Biochemist: Which surface does this minibinder cover? Its target is EvgA, a DNA-binding response regulator of an acid-sensing system in Enterobacteriaceae.

The target sequence is: MNAIIIDDHPLAIAAIRNLLIKNDIEILAELTEGGSAVQRVETLKPDIVIIDVDIPGVNGIQVLETLRKRQYSGIIIIVSAKNDHFYGKHCADAGANGFVSKKEGMNNIIAAIEAAKNGYCYFPFSLNRFVGSLTLRDPLI

The 67-residue starting binder is: SKRMKKRIKRELRQLKKRVDKVKDEELKRLLREMVKEIENFVDEDDEEDFDEVEFEIDLIAFLIDNQ

In silico complex, binder last:
């Protein structure tokens, strides 16, 4: 499997790179801004896109929305430095396969990828369970 | 606050010792550079975003532990 990383934080990129390499995931590109992201994903056709919410230019959620509108069918994992469960629901509605807080542990990115490979979503447990007419799969921890 | 700065500088000193023990010379050099940048930010910056500093310290620790 292969991936693109979209994140402008140098230590976050290094940590994600380390995780992917250790899990036998080839890295096709590391992008530090959102403006070229959609074109690079369409050109390189990765299996996985890991997108930070807070990137310069077009933000990570906009990249997610555009990729899905343009029929990109790969795994999209949104990552954030914040523990904001509102982003989780919005990302799920926009078609992400998972949402991970970098502050809760970098290994959760691998857990999200594994869940997506098996046809599950990876999102934080939320009080919004009362909107439970949605047919979401149970998240892995 | 002055107390928070003192605590973070203590953490950075401990972290620096761990970085010095990293075997991968390329990784060690990157982590030393990052620690120095954090030290400079903490010393000169009156904006004091210590949540971001703690996050960066955690990432450095993660890289040390997962080399």
């Amino acid at each position: 499997m292969n991936a693109i990383i979209i994140d402008d934080h140098p230590l976050a990129i290094a940590a994600i790179r380390n995780l992917l390499i250790k899990n036998d995931i080839e890295i096709l590109a590391e992008l530090t801004e959102g403006g070229s992201a959609v074109q690079r994903v369409e050109t390189l056709k990765p299996d996985i896109v890991i997108i930070d919410v807070d990137i310069p230019g077009v933000n990570g959620i906009q990249v997610l929305e555009t990729l899905r509108k343009r029929q990109y069918s790969g795994i999209i994992i949104i990552v954030s430095a914040k523990n904001d469960h509102f982003y989780g629901k919005h990302c799920a509605d926009a078609g992400a396969n998972g949402f991970v807080s970098k502050k809760e542990g970098m290994n959760n990115i691998i857990a999200a990828i594994e869940a997506a490979k098996n046809g599950y979503c990876y999102f934080p447990f939320s009080l919004n369970r009362f909107v439970g007419s949605l047919t979401l799969r149970d998240p892995l921890i | 606050s002055k107390r928070m700065k003192k605590r973070i500088k203590r953490e950075l000193r401990q972290l620096k010792k761990r970085v010095d023990k990293v075997k991968d010379e390329e990784l060690k050099r990157l982590l030393r550079e990052m620690v120095k940048e954090i030290e400079n930010f903490v010393d000169e910056d009156d904006e004091e975003d210590f949540d971001e500093v703690e996050f960066e310290i955690d990432l450095i620790a993660f890289l040390i532990d997962n080399q």

Structural biologist: It covers a mostly helical patch, where the target's L11, A12, A14, A15, L19 and M106 offer nonpolar surface alongside H9, N18, K22, K102 and K103. The binder lays its third helix across this patch, with some help from its second. Every structure and every verdict on binding here comes from computation rather than experiment.

Biochemist: Does the first step, F55L, make it a weaker binder?

Structural biologist: Not weaker; it is predicted to be far stronger, in fact. On binder helix 3, F55 rests against the target's K102 and K103. Leucine keeps both contacts and also reaches target A81. The smaller, branched side chain probably settles beside the lysines' hydrocarbon stems better than a rigid ring does. This becomes the running best.

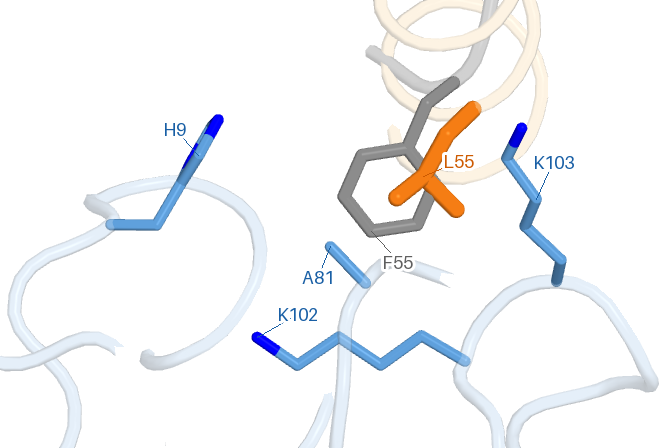
F55L beside target H9, A81, K102 and K103, with the old side chain gray, the new one orange and target residues blue. In every panel, a dashed line is a polar contact in that particular model; the description keeps to bonds found in a majority of the models.

Biochemist: If the binder carried L31A, would binding get stronger?

Structural biologist: No, predicted binding would weaken sharply instead. L31, on helix 2, only grazes target L11, yet with alanine the binder has no reliable placement on the target. So slight a contact doesn't explain the loss. Perhaps leucine supports the packing between the binder's own helices. L31 stays.

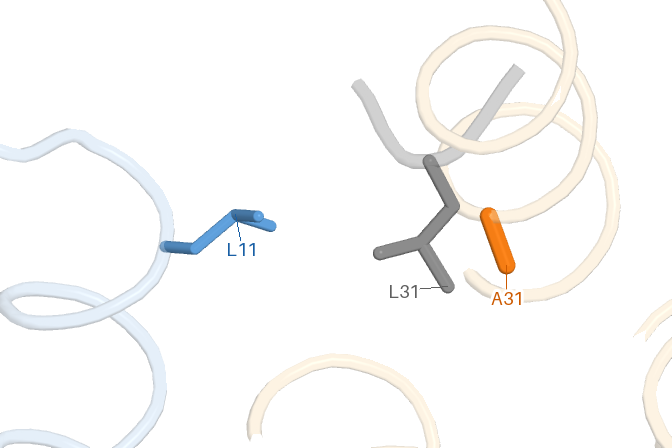
L31A with target L11.

Biochemist: Does I60Y bring stronger binding than the running best?

Structural biologist: No, modelled binding weakens greatly. I60 on helix 3 sits against target L11, and the tyrosine variant gives no trustworthy complex. A long ring with a polar tip may simply not fit there, so isoleucine remains.

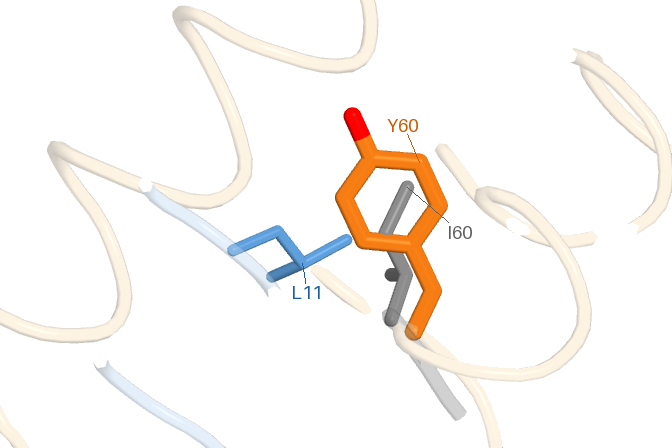
I60Y with target L11.

Biochemist: In your view, does I60V push affinity up or down?

Structural biologist: Down in the prediction, though less than tyrosine does. Valine still contacts target L11, but with one carbon fewer it presumably fills the space less well. Together, the two mutations suggest a site sensitive to size in both directions. I60 is kept.

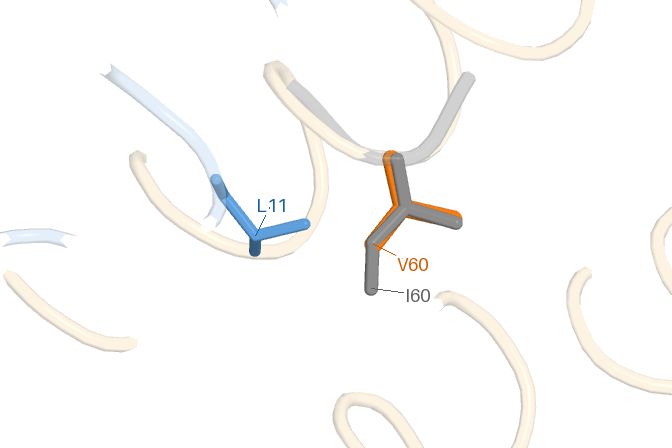
I60V with target L11.

Biochemist: Can you tell me whether L55D weakens the binder?

Structural biologist: Yes, it is expected to be much weaker. Leucine lies against target A81, K102 and K103, whereas aspartate leaves the binder without a credible docking position. A negative charge near lysines sounds attractive, but this spot seems to need nonpolar contact, and stripping water from a carboxylate is costly. L55 stays.

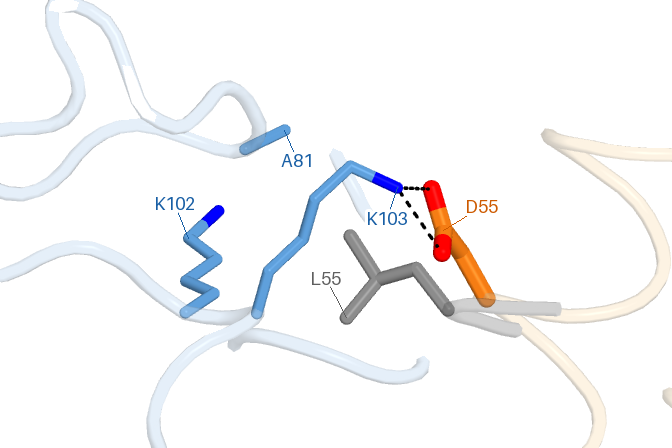
L55D with target A81, K102 and K103.

Biochemist: With D51F+I60L+F62Q+N66G, would binding get stronger?

Structural biologist: No, computed binding falls steeply, and no dependable arrangement emerges. In the running best, binder D51 forms a salt bridge with target K103, and I60 meets L11. Binder F62 covers target A15, L19 and M106, while N66 makes backbone hydrogen bonds with N18 and K22. Putting a polar amide over that nonpolar patch could well hurt, but these helix 3 mutations arrive together, so none can be singled out. All are dropped.

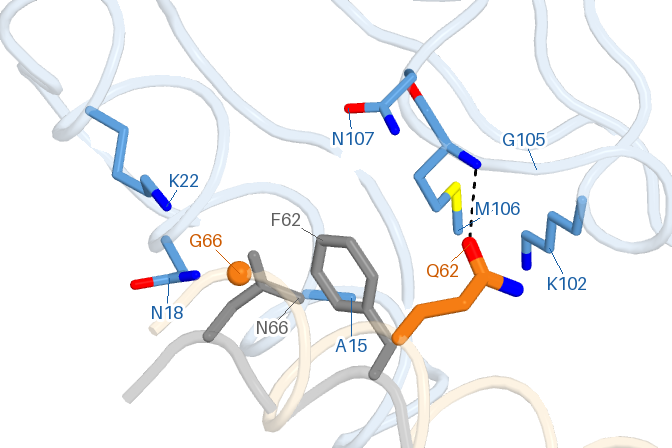
F62Q and N66G with target A15, N18, K22, K102, G105, M106 and N107.

Biochemist: Does M34F give stronger binding than the running best?

Structural biologist: Yes, stronger binding is predicted. M34 on helix 2 contacts only target L11, while phenylalanine spans H9, P10 and L11. Binder L30 now leans on L11 too. The broad ring probably lets helix 2 cover this edge of the site more fully. M34F joins F55L in the running best.

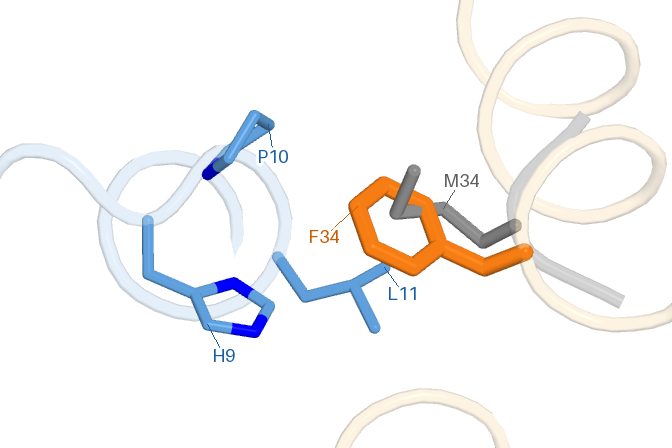
M34F with target H9, P10 and L11.

Biochemist: Which way does R7K+K9Q+L12I+E56S push affinity?

Structural biologist: Down, as modelled. Binder positions 7, 9 and 12 lie on helix 1 and make no lasting target contact before or after. E56 on helix 3 hydrogen-bonds to target H9 and rests against H9 and L11, whereas serine merely brushes them. Binder L59 gains contact with target A12, but L30 loses L11 and F34 loses H9. The shortened side chain at 56 is the likeliest cause, although effects from helix 1 can't be excluded. The set is discarded.

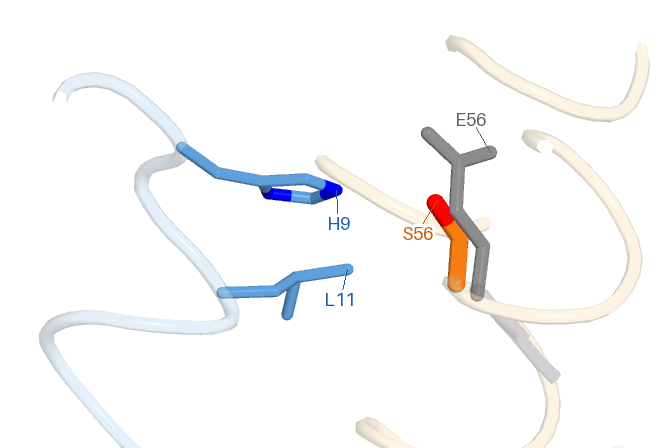
E56S with target H9 and L11.

Biochemist: Does L30I+L55W+E56T+I60F make a weaker binder?

Structural biologist: Yes, far weaker by prediction, with no convincing bound position. All four original residues touch the target: L30 at P10 and L11, L55 at A81, K102 and K103, E56 at H9 and L11, and I60 at L11. Large rings at 55 and 60 may crowd the interface, in line with earlier steps, and threonine may not reach H9. Their effects can't be separated, and none is kept.

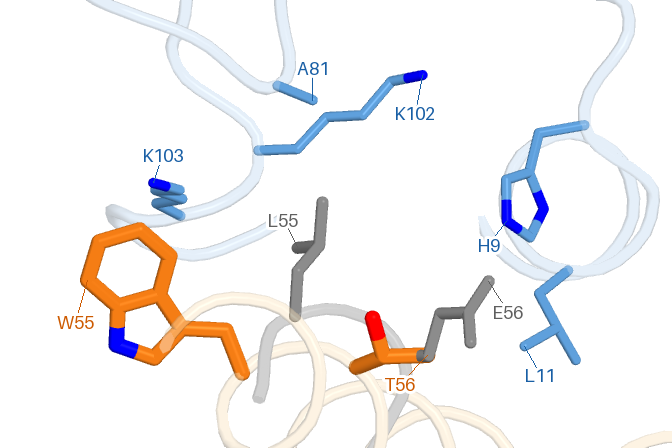
L55W and E56T, laid onto the earlier design's pose, with target H9, L11, A81, K102 and K103.

Biochemist: If the binder carried K21G+E25K+E37K+D51E, would binding get stronger?

Structural biologist: Yes, it is predicted to get stronger. Binder position 21 on helix 1, and 25 and 37 on helix 2, have no consistent target contact in either version. D51's salt bridge with target K103 gives way to a glancing touch from glutamate, while binder L59 picks up target A12. These contacts don't readily explain the gain. Altered surface charge might contribute, but no single mutation can take the credit. All four enter the running best.

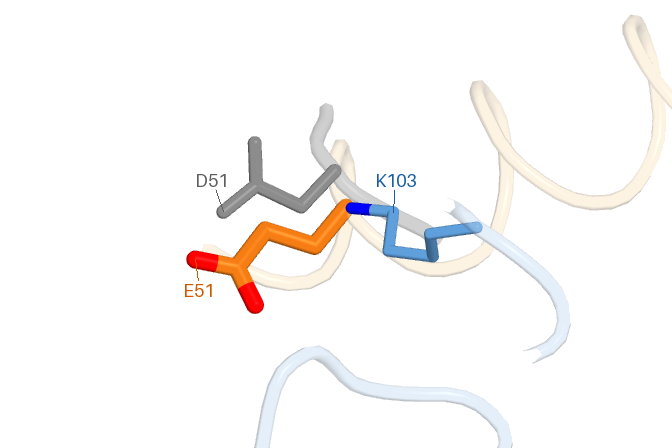
D51E with target K103.

Biochemist: Does L30Q bring stronger binding than that design?

Structural biologist: No, computed binding weakens a great deal. L30 on helix 2 lies against target P10 and L11, but glutamine keeps no stable hold on the target. Binder F34 also loses target H9, though L63 gains N18. A nonpolar side chain at 30 seems to help seat helix 2, and leucine stays.

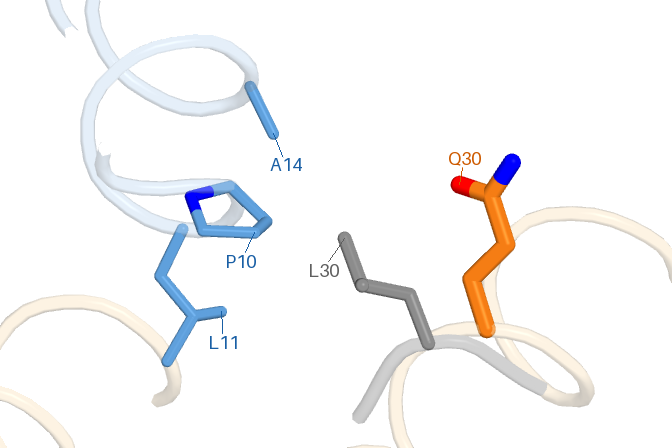
L30Q with target P10, L11 and A14.

Biochemist: What is your reading of L30R+L55A+L63E+Q67G: affinity up or down?

Structural biologist: Far down in the prediction, and where the binder sits becomes uncertain. Three binder leucines go at once: L30 from target P10 and L11, L55 from A81, K102 and K103, and L63 from A14 and A15. The terminal Q67 only skims target N18 and K22 beforehand. Trading nonpolar contacts for charges or a methyl group is a plausible cause, though the blame can't be divided. The running best stands.

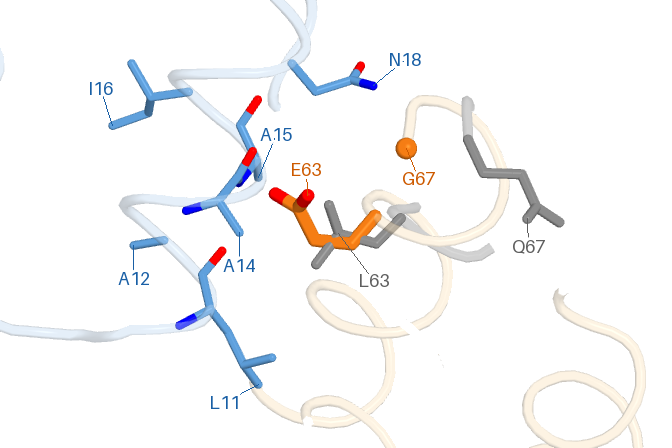
L63E and Q67G, laid onto the earlier design's pose, with target L11, A12, A14, A15, I16 and N18.

Biochemist: I wonder whether R32N makes the binder weaker.

Structural biologist: Not weaker, just about equivalent as modelled. Neither arginine nor asparagine at this helix 2 position engages the target steadily, which probably explains the indifference. R32 is retained.

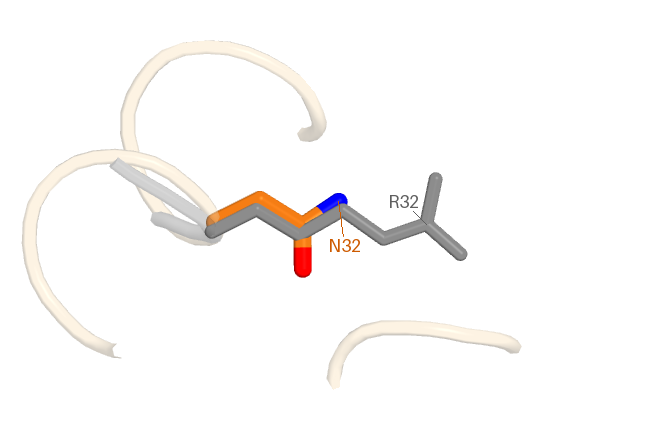
R32N, with no target residue near enough to be drawn.

Biochemist: Would binding get stronger with Q67R?

Structural biologist: No, it is expected to weaken instead. At the binder's tail, both glutamine and arginine make only faint contact with target N18 and K22, so the contacts offer no clear reason. Repulsion between arginine and K22 is one possibility. Q67 stays.

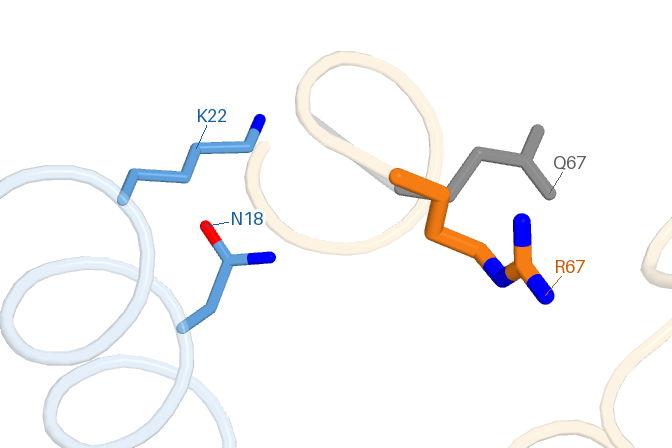
Q67R with target N18 and K22.

Biochemist: Does E56D bring stronger binding than the running best?

Structural biologist: No; predicted binding roughly matches it. Aspartate keeps the hydrogen bond to target H9 and the contact with L11, although it no longer packs against H9. That suggests the hydrogen-bonding carboxylate matters more than the exact side-chain length. With no gain, E56 remains.

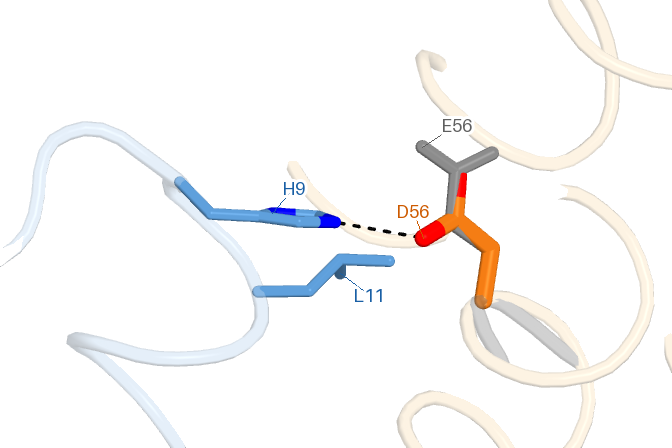
E56D with target H9 and L11.

Biochemist: Do you see R13K pushing affinity up or down?

Structural biologist: Neither direction, it seems from the prediction. This helix 1 mutation preserves the positive charge, and neither side chain has a persistent partner on the target. R13 stays.

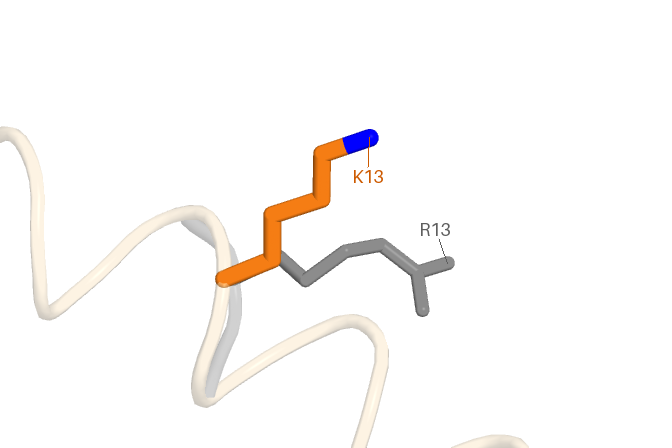
R13K, with no target residue close enough to appear.

Biochemist: Which design is best overall, then?

Structural biologist: The one carrying K21G+E25K+M34F+E37K+D51E+F55L. It is predicted to bind far better than the start, and its interface is modelled with confidence.

Its sequence is: SKRMKKRIKRELRQLKKRVDGVKDKELKRLLREFVKKIENFVDEDDEEDFEEVELEIDLIAFLIDNQ

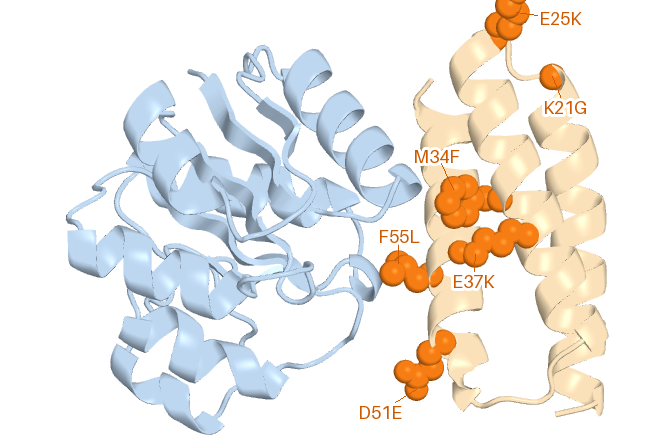
The whole final complex, with the target pale blue, the binder pale orange and side chains that differ from the start as orange spheres.

Biochemist: What does this target want from a binder?

Structural biologist: The predictions favor close nonpolar packing around target L11, supplied by two helices. On binder helix 2, that means leucine at 30 and phenylalanine at 34, with L31 probably supporting them. On helix 3, they favor isoleucine at 60 against L11, leucine at 55 against target A81, K102 and K103, and glutamate or aspartate at 56 to hydrogen-bond with target H9. Binder L59, F62 and L63 cover the rest of the nonpolar patch, and N66 makes backbone hydrogen bonds with target N18 and K22, though none of those four is tested alone.

They disfavor aromatic bulk at binder positions 55 and 60, aspartate at 55, glutamine at 30, smaller side chains at 31 and 60, and arginine at 67. Above all, they favor nonpolar side chains whose size and shape match each site.